Side-chain swaps in a minibinder for a GNAT acetyltransferase

The target is an acetyltransferase (GNAT) domain-containing protein from Carnobacteriaceae.

Target sequence: MENILLYPVQERKDLPKILEIQKEAFKQFYLKYRDKETSPYKEILQDIERKFAMANSRYYLIQVNFINVGFIRIITNRNKSAARISPMAILPQFENRGYGKQAIYDIESRFPTIKEWNLDTIKQETKLINFYLDLGYKCLDKEVVIHKGMHISYFRKTIQ

Starting minibinder: MPPLDEEVFAILRELKRIFSAKQGATTLGEIEFYVLNVIPPDDPGAQLYARFRRRLEERARAAR

Predicted starting complex, target first:
């Protein structure tokens, strides 16, 4: 199993790469759930540019042997005590190789002041649910029903 | 919990309009994170988010 590296995105010229990865990674979920109002697949370059420009928002490319296999974005509060993974995307052809797990471990270790990590995912995607549970995230007692067959579950990891 | 209806979707669209313009937040999870961790509680967007959550909870109780 090859190790990933996280590379901070520092230049606007790299944002089309983020959008391309996001569209490829979320297309399968959009086609399955037809979620026009909430799907990352529907975002455009302007959305990514706006997120990149925010001081509390950080994009990282996930690379293996100089190949972009995904990205992870986090947003933080002002004192960097809490964060949200928002989102993580692994390209479908690179799934099930441990790259997402490595990316989560790496990002958590880069921000030791952050004691609370938050995210949400589709409840019906049991592999994603189990993935975050195995990483020590706990399912919160809340969810949003987008429509029949698509629920959003919320997860939190607290670091002591 | 019942699916979102048109009234709740209308509030969601307004939340997305407000938060995307100010914070670049485009999803419910992003909006919630900003409300709970970043913006002041008296912000109009935080108040609208609180209304959204109350409507979801009311609908869930009514569906039981």
């Amino acid at each position: 199993m090859e190790n990933i590296l996280l590379y901070p995105v520092q230049e606007r010229k790299d944002l089309p790469k983020i959008l391309e990865i996001q569209k490829e990674a979320f297309k399968q979920f959009y086609l399955k759930y037809r979620d026009k109002e909430t799907s990352p697949y529907k975002e455009i370059l302007q959305d990514i540019e706006r997120k990149f420009a925010m001081a509390n928002s950080r994009y990282y490319l996930i690379q293996v042997n100089f190949i972009n296999v995904g990205f992870i974005r986090i947003i933080t509060n002002r004192n960097k005590s809490a964060a949200r993974i928002s989102p993580m995307a692994i390209l479908p052809q690179f799934e099930n190789r441990g790259y997402g797990k490595q990316a989560i471990y790496d990002i958590e270790s880069r921000f030791p002041t952050i004691k609370e990590w938050n995210l949400d995912t589709i409840k019906q995607e049991t592999k994603l649910i189990n993935f975050y549970l195995d990483l020590g995230y706990k399912c919160l007692d809340k969810e949003v029903v987008i429509h029949k067959g698509m629920h959003i579950s919320y997860f939190r990891k607290t670091i002591q | 919990m019942p699916p979102l209806d048109e009234e709740v979707f209308a509030i969601l669209r307004e939340l997305k309009r407000i938060f995307s313009a100010k914070q670049g937040a485009t999803t419910l999870g992003e909006i919630e994170f900003y409300v709970l961790n970043v913006i002041p509680p008296d912000d109009p967007g935080a108040q609208l988010y609180a209304r959204f959550r109350r409507r979801l909870e009311e609908r869930a109780r009514a569906a039981r």

All the structures here are computed rather than measured, so every effect on binding is a prediction.

1. We begin with G29->A, in the binder's second helix, and computed binding goes down. The glycine only grazes the target's R84, D120 and Y154, whereas the alanine's methyl group rests against D120 and Y154. More contact need not mean a better fit, and the likely reading is that the helix sits too close to the target here to take a side chain comfortably. We keep the starting design as the parent, meaning the best design so far.

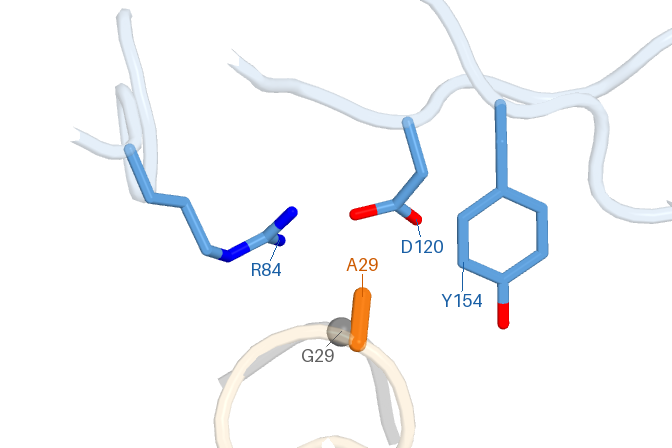
G29->A beside the target's R84, D120 and Y154, with the old side chain in gray, the new one in orange and target residues in blue. Here and below, any dashes link polar atoms that lie close in one sampled model; some don't hold up in repeat predictions, and the text doesn't count them.

2. With Q23->Y, at the end of the first helix, the modelled interaction gets stronger. Glutamine and tyrosine both just brush the target's M54, so the contacts do not explain the gain. An aromatic ring may be a better neighbor for methionine than a polar amide is, but that is a guess. This mutant becomes the parent.

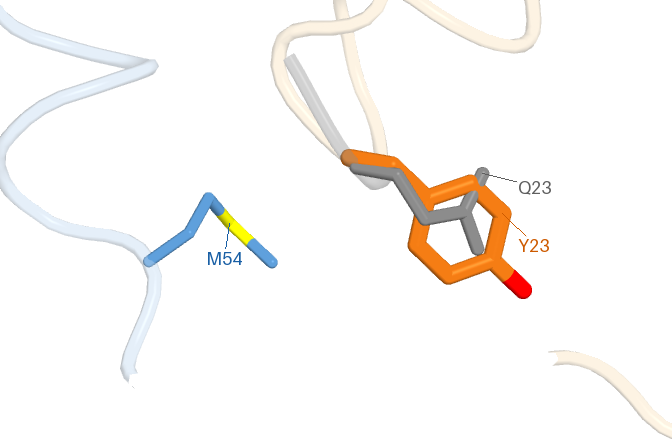
Q23->Y, shown with the target's M54.

3. The swap P3->E, in the binder's N-terminal loop, leaves computed binding about where it was. Proline lies against the target's V145 and H147. Glutamate keeps those contacts, reaches K148 and forms a hydrogen bond to its backbone. Perhaps the new bond only makes up for the lost rigidity of proline. The parent stays.

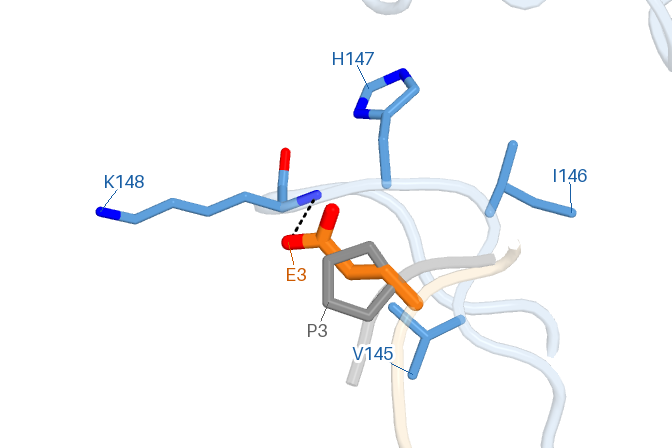
P3->E alongside target residues V145, I146, H147 and K148.

4. F33->M, in the second helix, is expected to hurt badly. In the parent, the phenylalanine ring nestles among the target's I75, T76, A82, A83 and R84, a patch of strand residues. The mutant cannot be placed reliably on the target, so we have no new contacts to read. Methionine is hydrophobic too, but its thin, flexible chain is probably a poor substitute for a broad, flat ring. We keep F33.

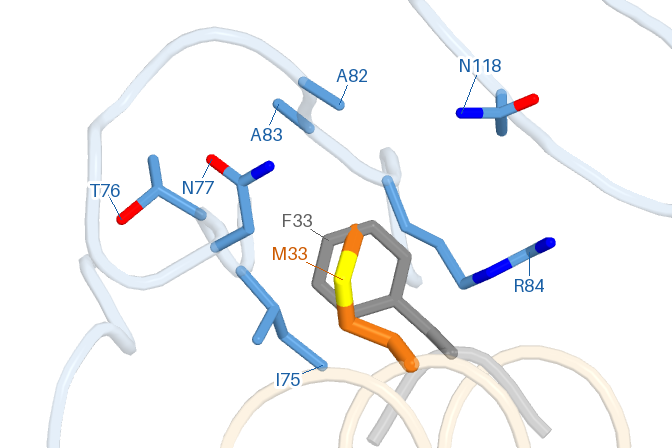
F33->M with the target's I75, T76, N77, A82, A83, R84 and N118.

5. At the binder's very first residue we try M1->I, and computed binding goes up. Methionine touches the target's V145, while isoleucine lies against both V145 and E143. A branched, less flexible side chain plausibly settles more readily onto this stretch of the target. I1 joins Y23 in the new parent.

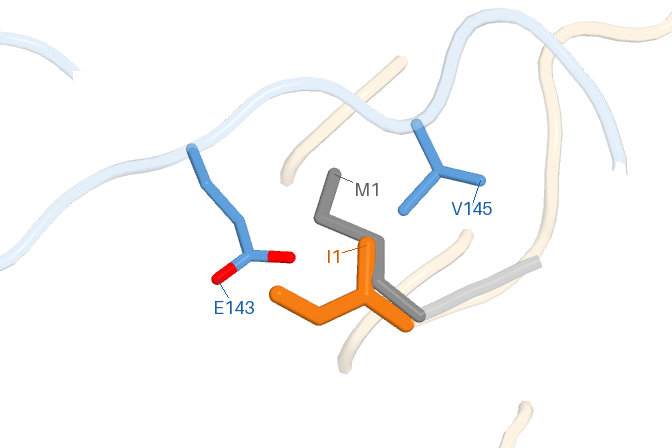
M1->I next to the target's E143 and V145.

6. Back in the second helix, E30->R makes the modelled interaction much weaker. The parent's glutamate forms salt bridges with the target's K51 and R73, hydrogen-bonds to S86 and leans on R84. The mutant has no dependable binding pose. We can infer why, since the swap puts a long, positive side chain among positive target residues, where it should be repelled. E30 stays.

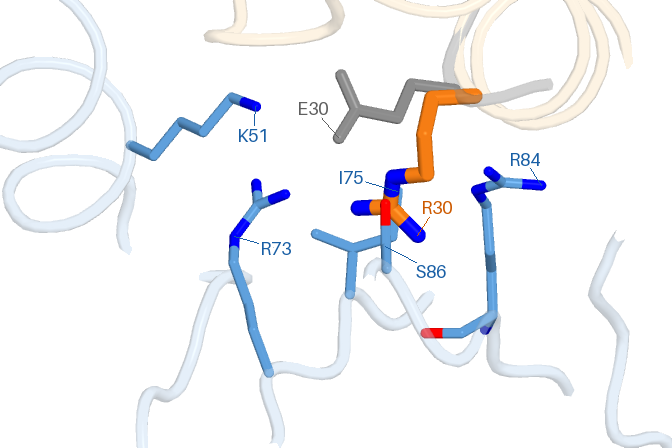
E30->R, with the mutant laid onto the parent's pose, among the target's K51, R73, I75, R84 and S86.

7. L4->F, in the N-terminal loop, is expected to help. Leucine touches the target's I146, and its backbone hydrogen-bonds to that of V145. Phenylalanine spreads across V144, V145 and I146, and the backbone pairing extends to I146. The larger ring seems to hold the loop along this hydrophobic strand. Elsewhere, the binder's F9 now reaches I146 and its E32 hydrogen-bonds to the target's Y154, although L28 eases away from V144 and E30 comes near the like-charged E43. We carry F4 forward.

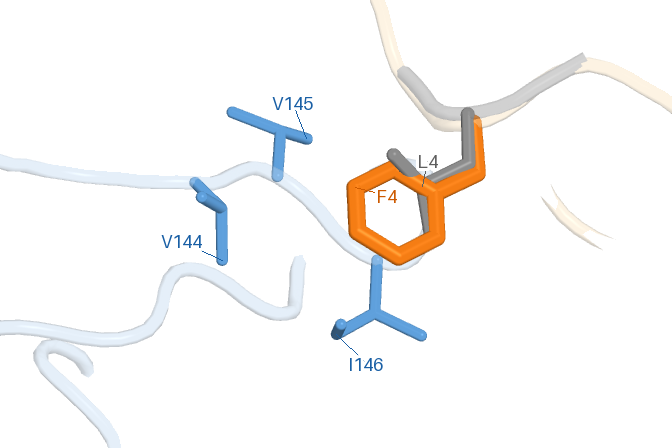
L4->F against the target's V144, V145 and I146.

8. Returning to the end of the first helix with Y23->F, we see essentially no change in computed binding. The phenylalanine makes fuller contact with the target's M54 than tyrosine does. The binder's Y34 also settles against the target's N56, while E30 loses its hydrogen bond to S86. The hydroxyl looks dispensable, which suggests that the earlier gain over glutamine comes from the ring. The parent keeps Y23.

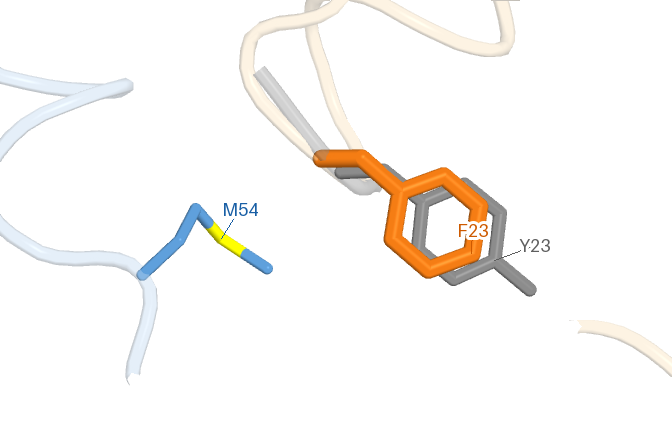
Y23->F, shown with the target's M54.

9. Next is F9->M, in the first helix, and computed binding drops sharply. Phenylalanine spans the target's E37 and I146, but methionine reaches only E37. The binder also loses the backbone bond from F4 to V145, the contact of T26 with D47 and the hydrogen bond from E32 to Y154. The ring may act as a brace between separate parts of the target, steadying contacts beyond its own. We leave F9 in place.

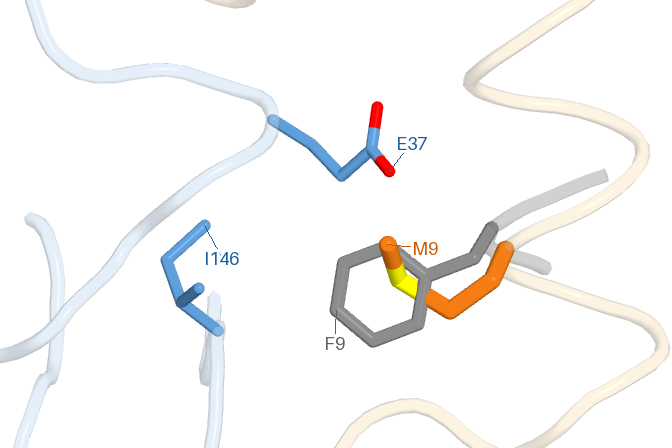
F9->M with the target's E37 and I146.

10. The modelled interaction gets weaker with T26->S, in the loop leading into the second helix. Threonine hydrogen-bonds to the target's E43 and K51 and rests against D47 and K51. Serine holds on only to E43. Both residues carry a hydroxyl, so threonine's methyl group probably supplies the packing and helps aim that hydroxyl. Small gains elsewhere, by P3 on V145 and E30 on I75, do not make up the loss, and T26 stays.

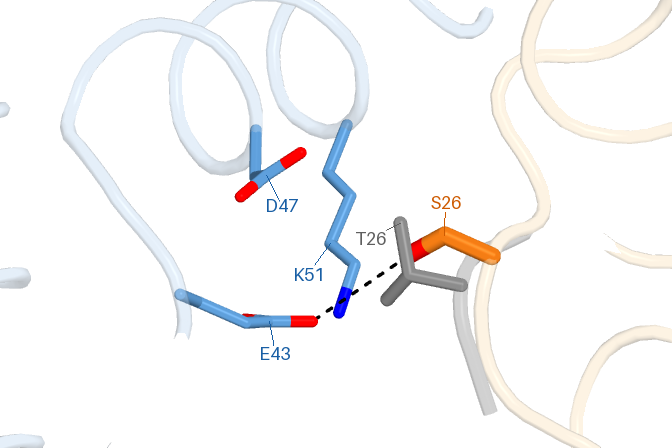
T26->S near the target's E43, D47 and K51.

11. With F33->L, the modelled interaction becomes far weaker. As with methionine, no trustworthy pose emerges to replace the one in which the ring sits on the target's I75, T76, A82, A83 and R84. Neither a flexible nor a branched aliphatic side chain stands in for phenylalanine, so this patch appears to need the ring's size and shape as well as its hydrophobicity. The parent is unchanged.

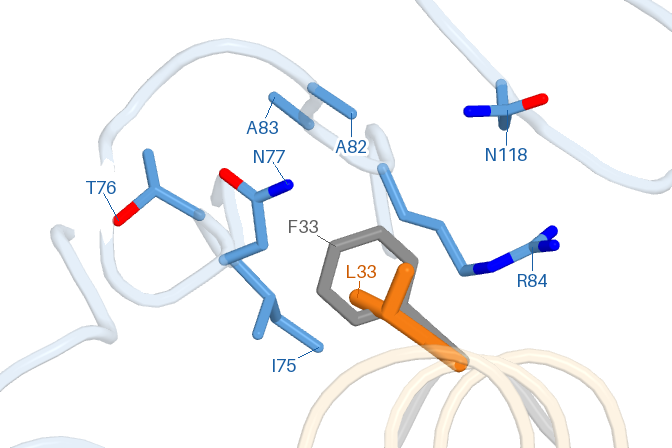
F33->L with the target's I75, T76, N77, A82, A83, R84 and N118.

12. We revisit P3->E, now that the loop carries I1 and F4, and the modelled interaction is about as strong as the parent's. Either residue touches the target's H147, and glutamate again adds a hydrogen bond to the backbone of K148. Such an exposed bond competes with water, which may be why it brings no net gain in either setting. We keep the proline.

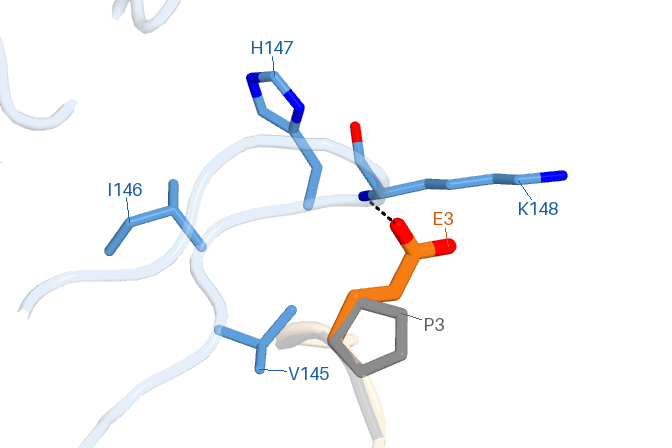
P3->E in the later parent, alongside the target's V145, I146, H147 and K148.

13. For R13->E, in the first helix, computed binding goes down steeply. Arginine lies along the target's E37 and forms a salt bridge with it, whereas glutamate confronts it with a like charge. The binder's K16 picks up a salt bridge to E37, but the N-terminal loop loosens, with P3 leaving H147 and F4 losing its packing and backbone bond to V145. Losing the arginine's grip is the likely problem, perhaps compounded by repulsion. R13 is retained.

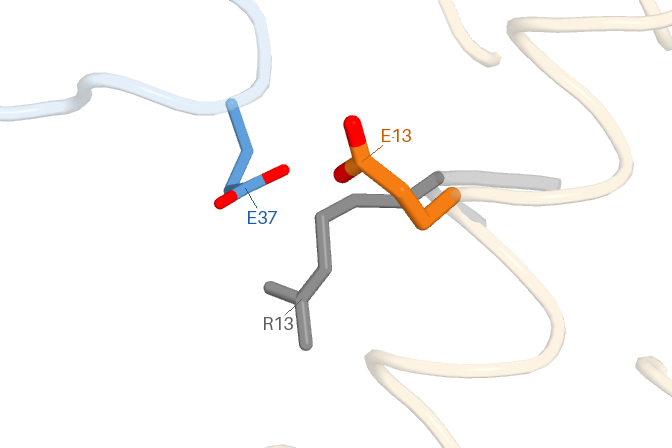
R13->E beside the target's E37.

14. A neutral swap at the same position, R13->V, is also expected to hurt a great deal. Valine makes no lasting contact with the target, and the binder loses the links from F4 to the I146 backbone, from T26 to D47 and from E32 to Y154. Since valine brings no negative charge, repulsion cannot be the whole story at this position. The long, positive side chain that pairs with E37 seems to matter in its own right, and we keep it.

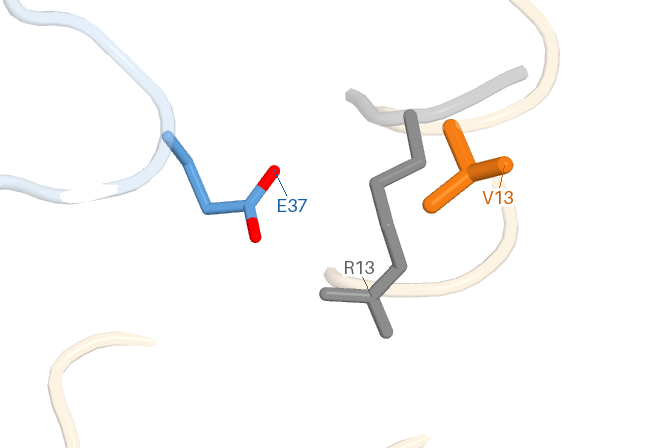
R13->V beside the target's E37.

15. G24->W, in the loop just after the first helix, greatly weakens the modelled interaction. Glycine skims the target's R50, K51 and M54. Tryptophan presses on R50 and M54, and the binder's Y34 gains contact with M54 too, but T26 comes off D47 and E32 loses its hydrogen bond to Y154. The bulky ring may shift the binder, or the turn may need backbone angles that glycine adopts most easily. G24 stays.

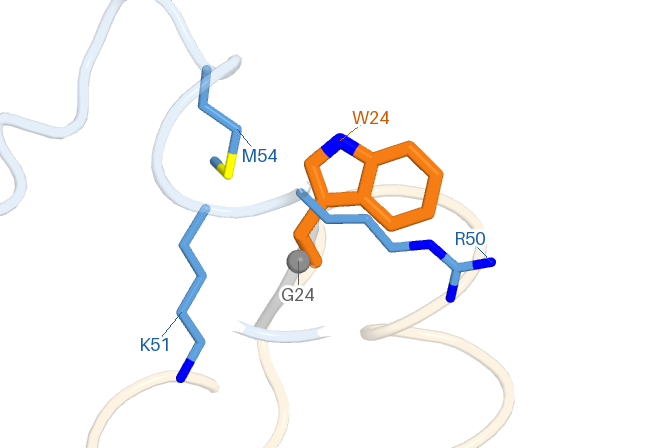
G24->W with the target's R50, K51 and M54.

16. In the third helix, Y49->F is expected to make little difference. Tyrosine only grazes the target's K142, and phenylalanine has no consistent contact. The binder's E32 loses its hold on Y154, while E30 moves clear of the like-charged E43, and these changes may offset each other. The hydroxyl seems to contribute little, and the parent remains as it is.

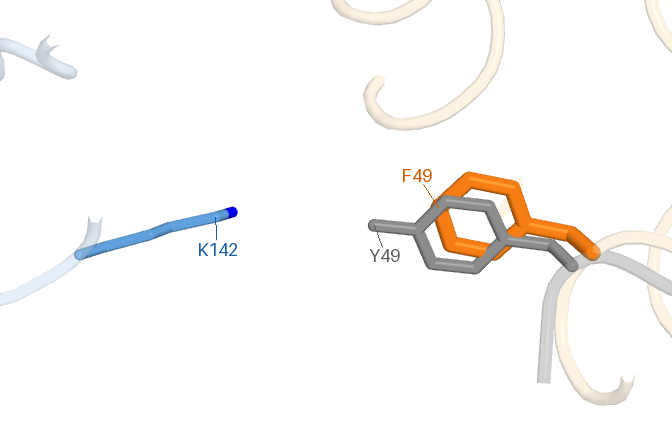
Y49->F near the target's K142.

17. With P2->F, in the N-terminal loop, computed binding falls a long way. Neither residue does more than brush the target's V145, so the change lies with the neighbors. The binder's I1 leaves E143 and V145, and F4 loses its backbone bond to V145. Proline probably shapes the loop so that the residues on either side can lie along the target. We keep P2.

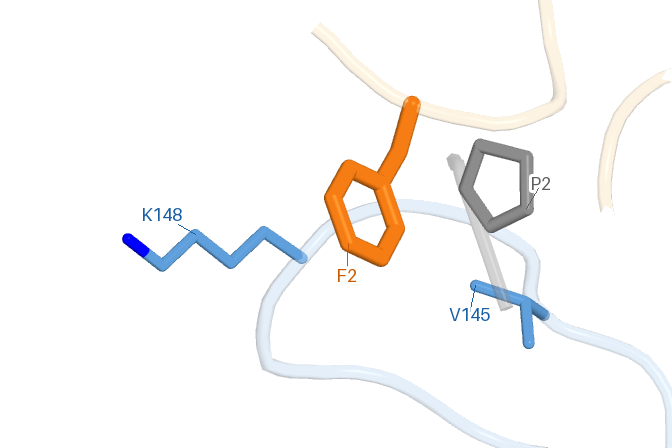
P2->F, with the parent laid onto the mutant's pose, near the target's V145 and K148.

18. The swap L28->F, early in the second helix, is expected to hurt severely. Leucine makes only glancing contact with the target's V144 and Y154. Phenylalanine packs against both, but the binder's E32 loses its hydrogen bond and packing with Y154. As with the alanine next door at position 29, the added bulk appears to crowd this part of the interface. L28 stays.

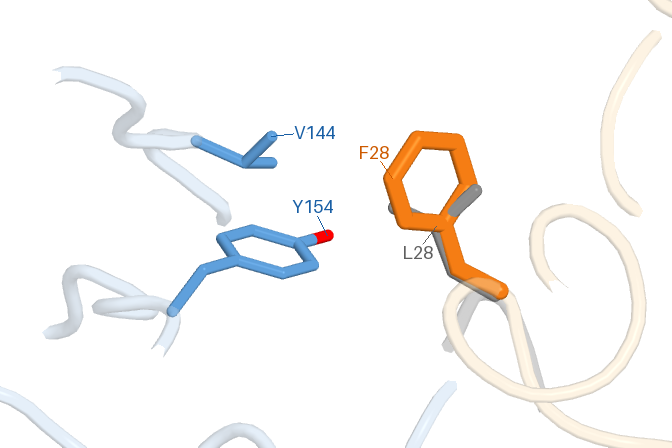
L28->F against the target's V144 and Y154.

19. Computed binding holds roughly level with L56->V, in the third helix. Leucine is only just within reach of the target's V144, and the shorter valine has no persistent contact. There is evidently little to lose at this edge of the interface, and the parent keeps its leucine.

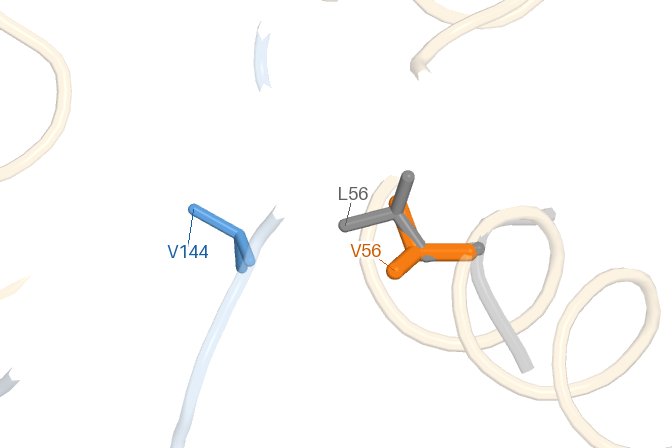
L56->V near the target's V144.

The best design overall is therefore mutant 7, which carries M1->I/L4->F/Q23->Y. Its modelled interaction is far stronger than that of the starting design, and its interface is predicted with confidence.

Final minibinder: IPPFDEEVFAILRELKRIFSAKYGATTLGEIEFYVLNVIPPDDPGAQLYARFRRRLEERARAAR

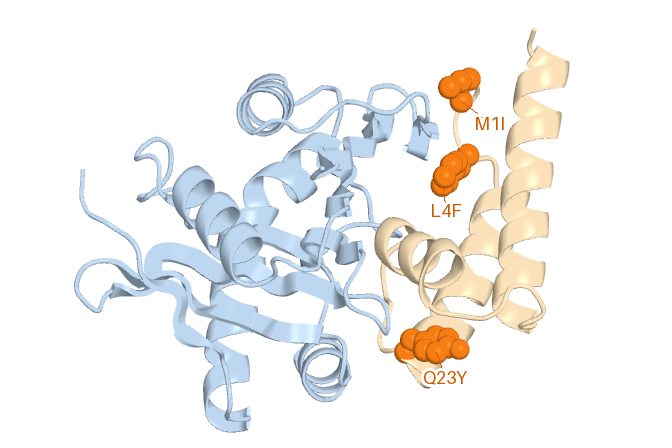
The whole final complex, with the target in pale blue, the binder in pale orange and the side chains that differ from the start as orange spheres.

So what does this target want from a binder? The predictions favor phenylalanine at binder position 33, on the target patch formed by I75, T76, A82, A83 and R84, and at position 9, between E37 and I146. Along the target's E143 to I146, they favor isoleucine at 1 and phenylalanine at 4, with proline at 2 apparently holding the loop in shape. An aromatic ring is preferred to glutamine at 23, near the target's M54.

Among the polar positions, the predictions favor arginine at 13 for the target's E37, glutamate at 30 for K51 and R73, and threonine at 26 for E43, D47 and K51. The binder's K16, E32, Y34 and V38 also make contacts, with the target's E37, K142, N56 and N77 respectively, but their importance is untested. Positions 3, 49 and 56 tolerate the swaps tried.

The predictions argue against replacing the rings at 9 and 33 with aliphatic chains, removing the charge at 13, or reversing it at 13 or 30. They also argue against adding bulk at 24, 28 and 29, where the larger side chains touch more of the target and yet computed binding goes down.